Nanobody design against an Enterocloster 4Fe-4S binding domain protein

The target is a 4Fe-4S binding domain protein from Enterocloster, or possibly one domain of it.

Target sequence: MRQVGLYTEWEICTGCNACQIACKDAHDLPLGVNLLKVRCRETRENGQITVRFQPETCRQCRNAPCARACLAGALFFRADGTVGYRRELCSGCGSCRSACPFGQIYPARPQSGIYRCDGCYERRKRGEEPVCVLACPVNCLRFGARDEREEACP

The site includes helical residues A67, R68, A69, S95, S98 and A99, a loop from C70 to G73, and a strand from L75 to R78. Loop residues such as N63, R86, S91 and C93 also take part.

The binder is a nanobody (VHH), numbered sequentially along its chain rather than by an antibody scheme. All structures and binding outcomes here are computed predictions, with no measurements behind them.

Starting sequence: QVQLVESGGGLVQAGGSLRLSCAASGYTSSIIVMGWYRQAPGKERELVAGIEIEYGIPYYADSVKGRFTISRDNAKNTVYLQMNSLKPEDTAVYYCAARPRSYDGLVYWGQGTQVTVSS

The predicted pose of the binder on its target:
């Protein structure tokens, strides 16, 4: 089973946030919840400051800590290498939020449950790209097999 | 297929302690997390504690943190729930659960063991 997820060519990203906005709108997310976030990062190399923009979201970990923590079976491993979620099985315990090392799981209030990037699974089943991929004007995002150098989780 | 057998339940006074055990048998190598749920009469089943098998990372419901400890014995495929400082509201049937690595979220359940905490 190959590791799959959102792949970013960060050198191309302009930081426009189109992907973040598209994701929020398509998933009808409440105020304060964004499943994909564009981070601005500064690095210093050889006395020069470089500014980079990096869209970040759930990494669809192959050995997902969130699914390993979910005793109820609400978070599960899909055959396509992504992590699935069935809200009807969720007990609301919050173990998955504690387990995710990337902070990519958000509580759903007032109902029990969570918000998490699902890789736009229903769209991908129809042969469509995730909304964040489609929204990027410079085409720096792909959803698919990841480079082995980009490990998803410990 | 996995079978789970709980033991250690019983009657105890408030402030007391009990230790629950859950022994797993069958195809246990597939299990990725084990733990305990509880269900009081007329209430929904709720998580008490779980332990992730690969790294041994425990997780607790807020209502039991600091009072309950989950642990496991790898050699015997057994998990334990040490319950200290018991309260009447801890009264419930405690169910062992084990979840295999699967694509459908399958969970195995024990038969349950009664814990009763008298005031």
């Amino acid at each position: 089973m190959r590791q799959v997820g959102l792949y970013t060519e960060w050198e191309i990203c302009t930081g426009c946030n189109a992907c973040q906005i598209a994701c929020k709108d398509a998933h009808d997310l409440p105020l304060g919840v964004n499943l994909l976030k564009v981070r601005c990062r500064e690095t210093r190399e050889n006395g020069q400051i470089t500014v980079r923009f990096q869209p970040e979201t759930c990494r669809q970990c192959r050995n997902a800590p969130c699914a390993r923590a979910c005793l109820a079976g609400a978070l599960f491993f899909r055959a396509d290498g992504t992590v699935g979620y069935r809200r009807e099985l969720c007990s609301g315990c919050g173990s998955c939020r504690s387990a995710c090392p990337f902070g990519q799981i958000y509580p759903a209030r007032p109902q029990s449950g969570i918000y998490r990037c699902d890789g736009c699974y229903e769209r991908r089943k129809r042969g469509e790209e995730p909304v964040c991929v489609l929204a990027c004007p410079v085409n720096c995002l792909r959803f698919g097999a990841r480079d082995e150098r980009e490990e998803a989780c410990p | 297929q996995v079978q789970l057998v709980e033991s250690g339940g019983g009657l105890v006074q408030a402030g007391g302690s009990l230790r629950l055990s859950c022994a797993a048998s069958g195809y246990t190598s597939s299990i990725i997390v084990m733990g305990w749920y509880r269900q009081a009469p007329g209430k929904e089943r709720e998580l008490v504690a779980g332990i992730e098998i690969e790294y041994g990372i425990p997780y607790y419901a807020d209502s039991v943190k600091g009072r309950f400890t989950i642990s496991r014995d790898n050699a015997k495929n057994t998990v334990y729930l040490q319950m200290n400082s018991l309260k009447p509201e801890d009264t419930a049937v405690y169910y062992c659960a084990a979840r295999p690595r699967s694509y459908d979220g399958l969970v195995y359940w024990g038969q349950g063991t009664q814990v009763t905490v008298s005031s």

Each candidate is built on and compared with the parent sequence, meaning the best design so far. All changes are in the nanobody.

The first candidate makes the change R99V in CDR3. R99 hydrogen-bonds to the backbone of target A67, C70 and L75 and rests against G73. Relative to the parent sequence, predicted binding deteriorates sharply. No reliable pose emerges, but valine is short and has no side-chain hydrogen-bond donor, so loss of those bonds is the likely cause.

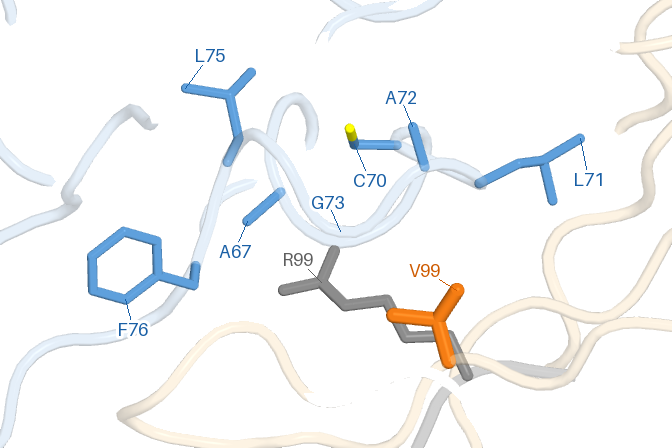
R99V, with the old side chain gray, the new one orange, and target residues including A67, C70 and L75 blue. Only one of the repeated predictions is pictured each time, with dashes for its possible hydrogen bonds; only those that persist from model to model count as bonds in the text.

V33D replaces a CDR1 valine that lies against target L71. With V33D in place, the modelled nanobody engages the target far worse than the parent does. Its placement is uncertain. A charged carboxylate is probably costly to bury beside leucine.

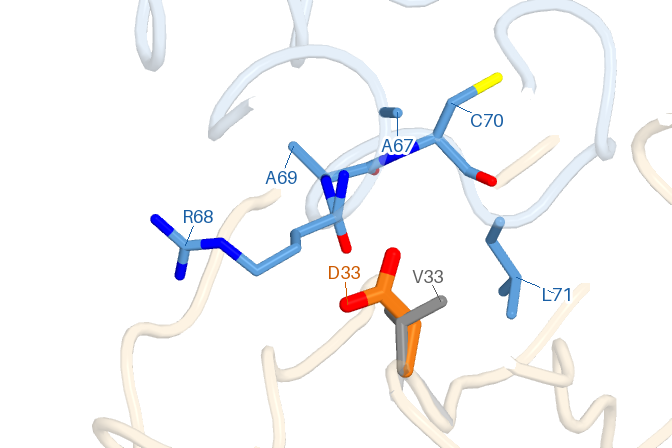
V33D laid onto the parent's pose, with target A67 through L71.

V33P and Y55R alter the same valine and a CDR2 tyrosine that leans on target R68. The variant's predicted grip loosens. P33 touches target R68 and L71, R55 finds no stable partner, and nanobody R99 loses its hold on target G73 and L75. Proline may distort CDR1, or arginine may be repelled by R68, but the effects cannot be separated.

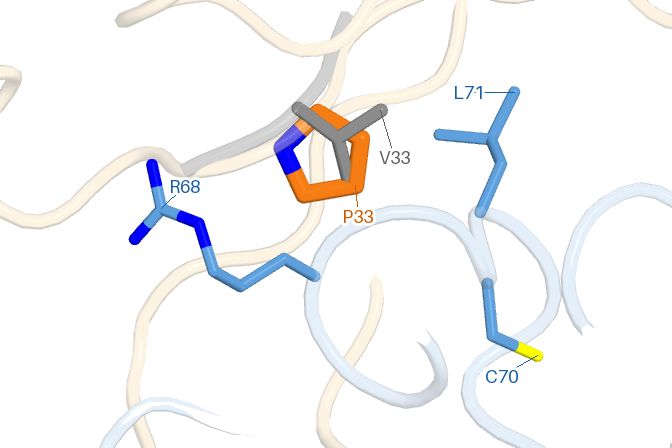
V33P with target R68, C70 and L71.

V33I adds one carbon to the valine beside target L71. Versus the parent sequence, V33I is predicted to bind better, and it becomes the new parent. I33 keeps L71 and also reaches target A69, suggesting that the larger aliphatic group fills spare room on a nonpolar surface.

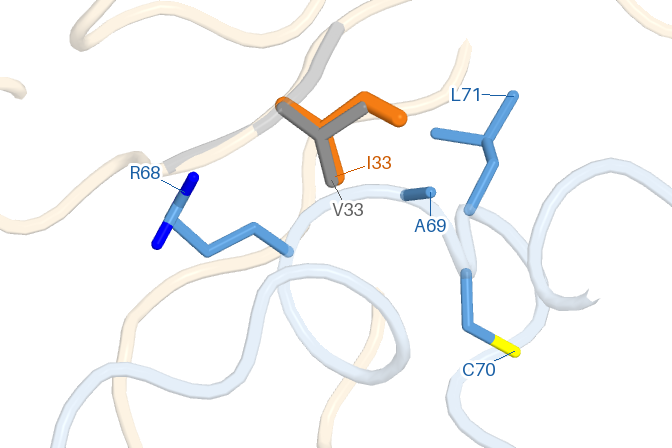
V33I with target R68, A69, C70 and L71.

D104Y changes a CDR3 aspartate whose backbone hydrogen-bonds to target R86. The variant is expected to bind about as well as the parent sequence and is not kept. Y104 only grazes target F76 and R86, so the ring appears to add little, and the acid seems dispensable.

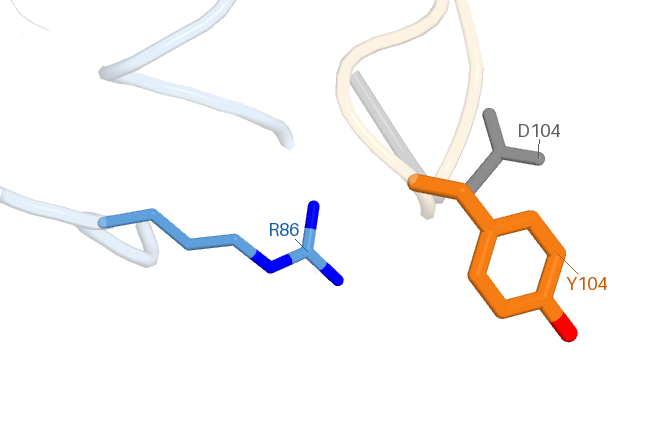
D104Y with target R86.

I33N and R99Y replace the isoleucine on target A69 and L71 and the arginine bonded to the target backbone. Computed binding deteriorates greatly relative to the parent sequence. There is no trustworthy complex to inspect. Either change could be responsible, since asparagine brings polarity to a nonpolar patch and tyrosine cannot reproduce arginine's spread of donors.

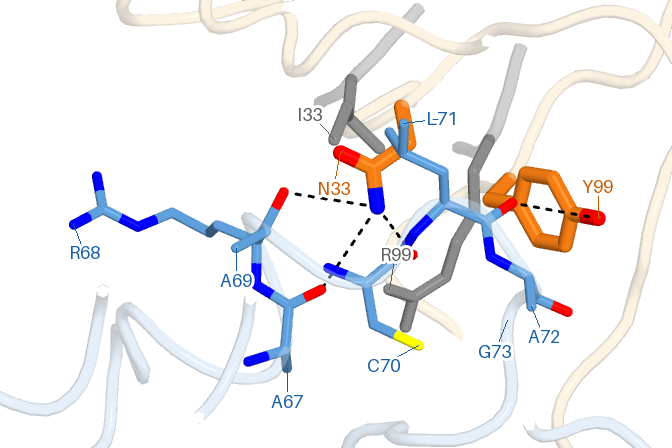
R99Y and I33N with target A67 through G73.

I57K changes a CDR2 residue with no lasting target contact, while R101Y replaces a CDR3 arginine that touches target F77 and hydrogen-bonds to N63 and the R62 backbone. With both in place, predicted engagement is better than the parent's, and both are carried forward. K57 brushes target S98 and A99, Y101 lies against F77, and nanobody Y55 takes over from E54 in bonding to target N63. Aromatic packing on F77 may help, but neither change is tested alone.

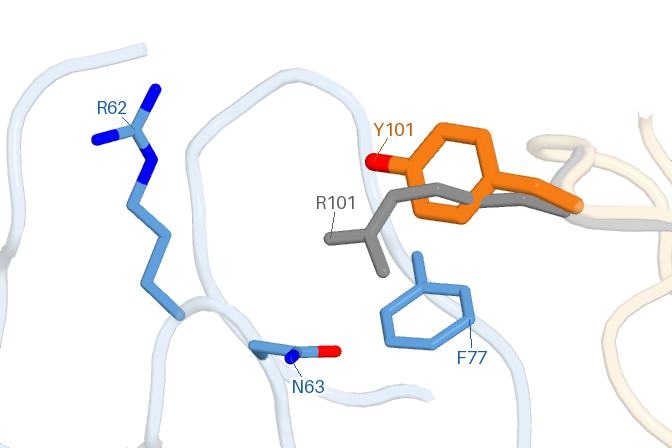
R101Y with target R62, N63 and F77.

Y101D swaps the tyrosine on target F77 for a small acid. The modelled grip neither tightens nor loosens, and Y101 stays. D101 scarcely reaches F77, while nanobody I32 gains contact with target R68. An aromatic ring at 101 therefore seems unnecessary, which cautions against crediting it for the preceding gain.

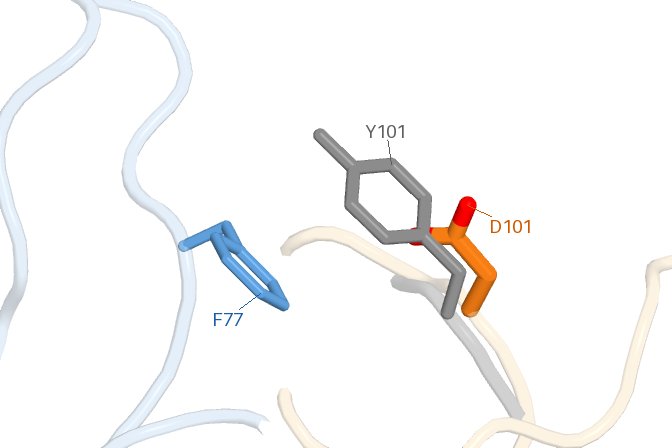
Y101D with target F77.

I33V shortens the side chain on target A69 and L71, and D104T changes the residue whose backbone bonds to target R86. Versus the parent sequence, the pair is predicted to bind worse. T104 keeps the backbone bond, but V33 lacks the A69 contact, and nanobody E54 replaces Y55 at target N63 and R68. Undoing V33I is the likelier cause, though D104T may contribute.

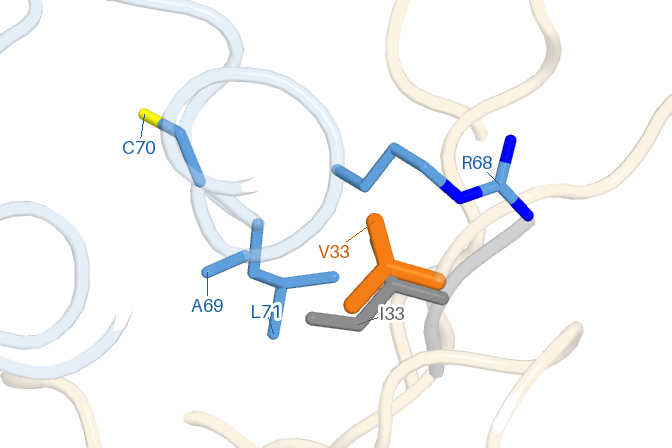
I33V with target R68, A69, C70 and L71.

E52D shortens a CDR2 acid that forms a salt bridge with target R68. This variant is expected to bind about as avidly as the parent sequence, which stays as it is. D52 keeps the bridge, and nanobody E54 also pairs with R68. Either length of acid apparently serves.

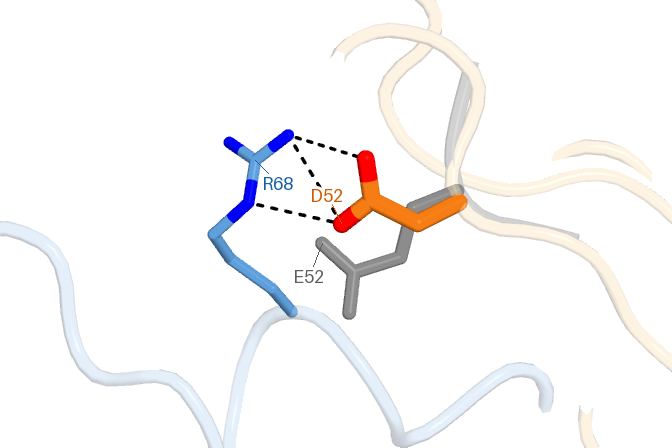
E52D with target R68.

Y59I replaces a CDR2 tyrosine lying across target A69, S95 and A99, and R99W replaces the arginine bonded to the target backbone. Relative to the parent sequence, predicted binding deteriorates severely. No pose can be assigned with confidence. Tryptophan probably cannot supply arginine's hydrogen bonds, although losing the broad Y59 ring may also matter.

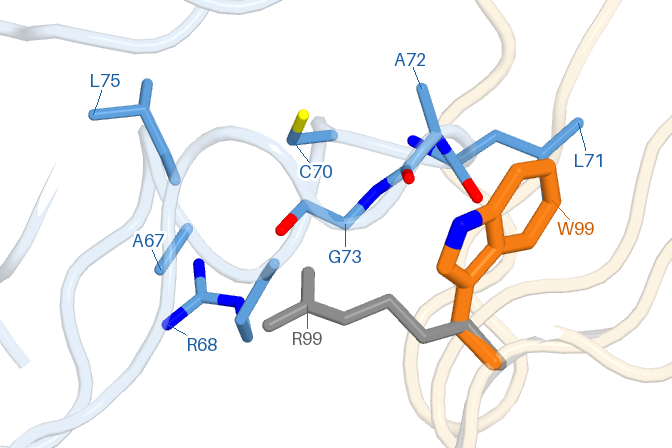
R99W laid onto the parent's pose, with target residues including A67, C70, G73 and L75.

L106K changes a CDR3 leucine that makes no consistent target contact. With L106K in place, the target is modelled as being engaged about as well as by the parent, and the change is not adopted. K106 has no regular partner either, which probably explains why a charge is tolerated.

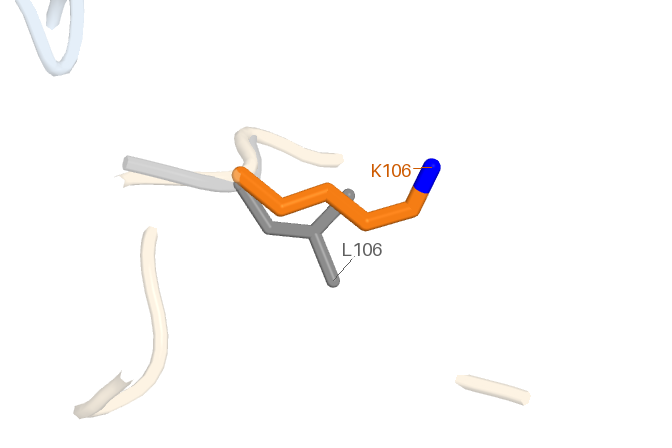
L106K, with no target residue near enough to draw.

Y55G removes the ring that sits on target R68 and bonds to N63, while D104A trims the residue whose backbone bonds to target R86. The computed grip loosens. G55 has no sustained contact, whereas A104 retains the backbone bond. This points toward loss of the tyrosine as the cause, without isolating it.

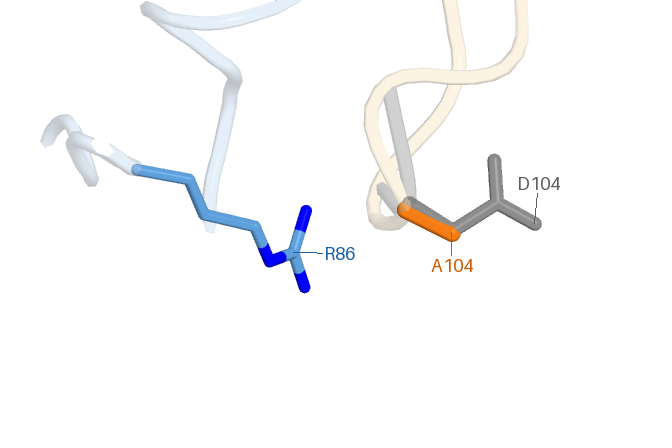
D104A with target R86.

E52D, at the salt bridge with target R68, is next paired with A97G, which removes a CDR3 methyl group resting on target L71. Versus the parent sequence, the pair is predicted to bind better, and it becomes the parent. D52 keeps the bridge and G97 only skims L71. Nanobody framework residue Y37 now lies against target S91 and bonds to it instead of the A72 backbone. Since E52D alone makes little difference, A97G seems to matter, by itself or together with D52. Glycine may leave room for the framework to settle differently.

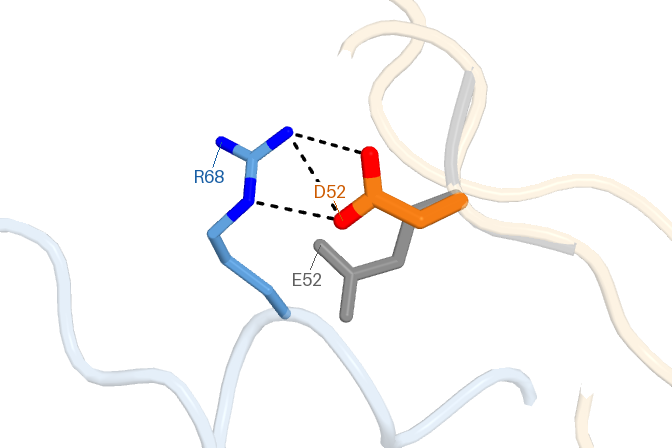
E52D with target R68.

I33F enlarges the residue on target A69 and L71, and G105A adds a methyl to a CDR3 glycine that lightly touches target G73, F76 and R86. The variant is expected to bind less avidly than the parent sequence. F33 additionally reaches target R68 and A105 presses on G73, but nanobody R99 loses G73 and D104 loses its bond to R86. Added bulk at either position may displace CDR3.

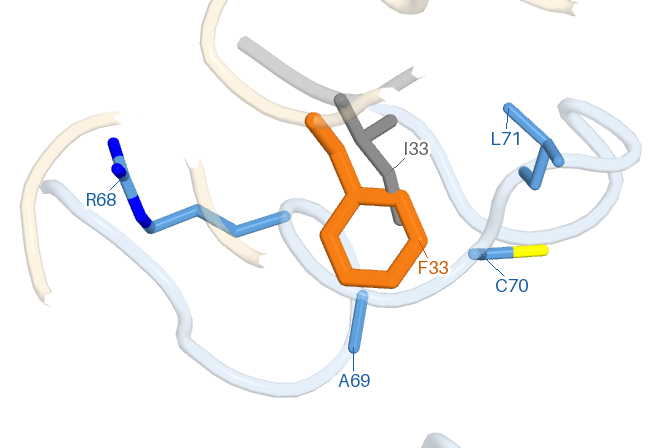
I33F with target R68, A69, C70 and L71.

G105Y puts a large ring on that same glycine, near target G73, F76 and R86. Relative to the parent sequence, predicted binding deteriorates. Y105 contacts those residues and target L89 and hydrogen-bonds to R86, yet nanobody D104 again loses its backbone bond, and Y37 leaves target A72. A side chain here seems to disturb more than it adds.

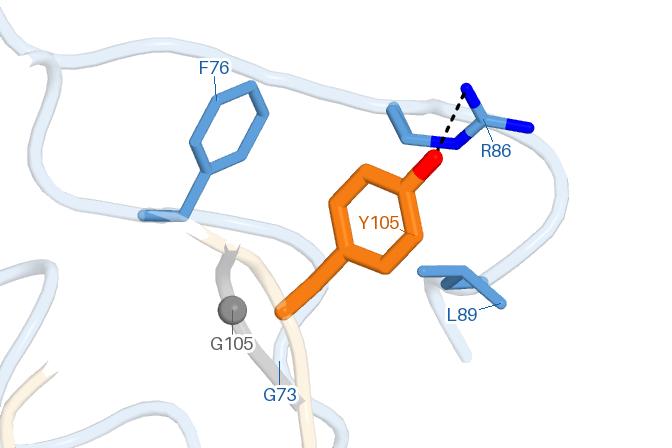
G105Y with target G73, F76, R86 and L89.

The best design overall carries V33I, E52D, I57K, A97G and R101Y. It is predicted to bind far better than the starting nanobody, and its interface is modelled with confidence.

Final sequence: QVQLVESGGGLVQAGGSLRLSCAASGYTSSIIIMGWYRQAPGKERELVAGIDIEYGKPYYADSVKGRFTISRDNAKNTVYLQMNSLKPEDTAVYYCGARPYSYDGLVYWGQGTQVTVSS

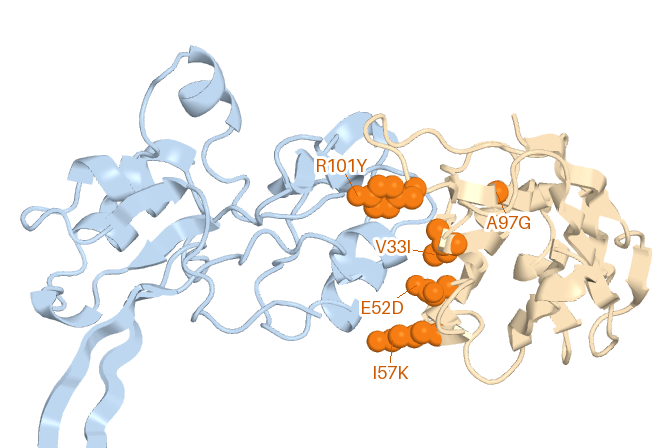
The whole final complex, with the target pale blue, the nanobody pale orange, and side chains that differ from the start as orange spheres.

For this target, the predictions favor arginine at nanobody position 99, bonding to the backbone of target A67, C70 and L75. Every candidate lacking it fares far worse. Position 33 is best filled by a medium aliphatic side chain, isoleucine among those tried, against target A69 and L71. Target R68 suits an acid at nanobody position 52 and tyrosine at 55. Nanobody Y37, Y59 and Y103 supply further aromatic packing, though none is tested alone.

The predictions also favor glycine at nanobody positions 97, alongside D52, and 105, while 101, 104 and 106 tolerate the single changes tried. They argue against replacing R99, placing an acid at 33 or adding bulk at 105. On the weaker evidence of paired changes, they also discourage removing Y55 or putting asparagine, proline or phenylalanine at 33.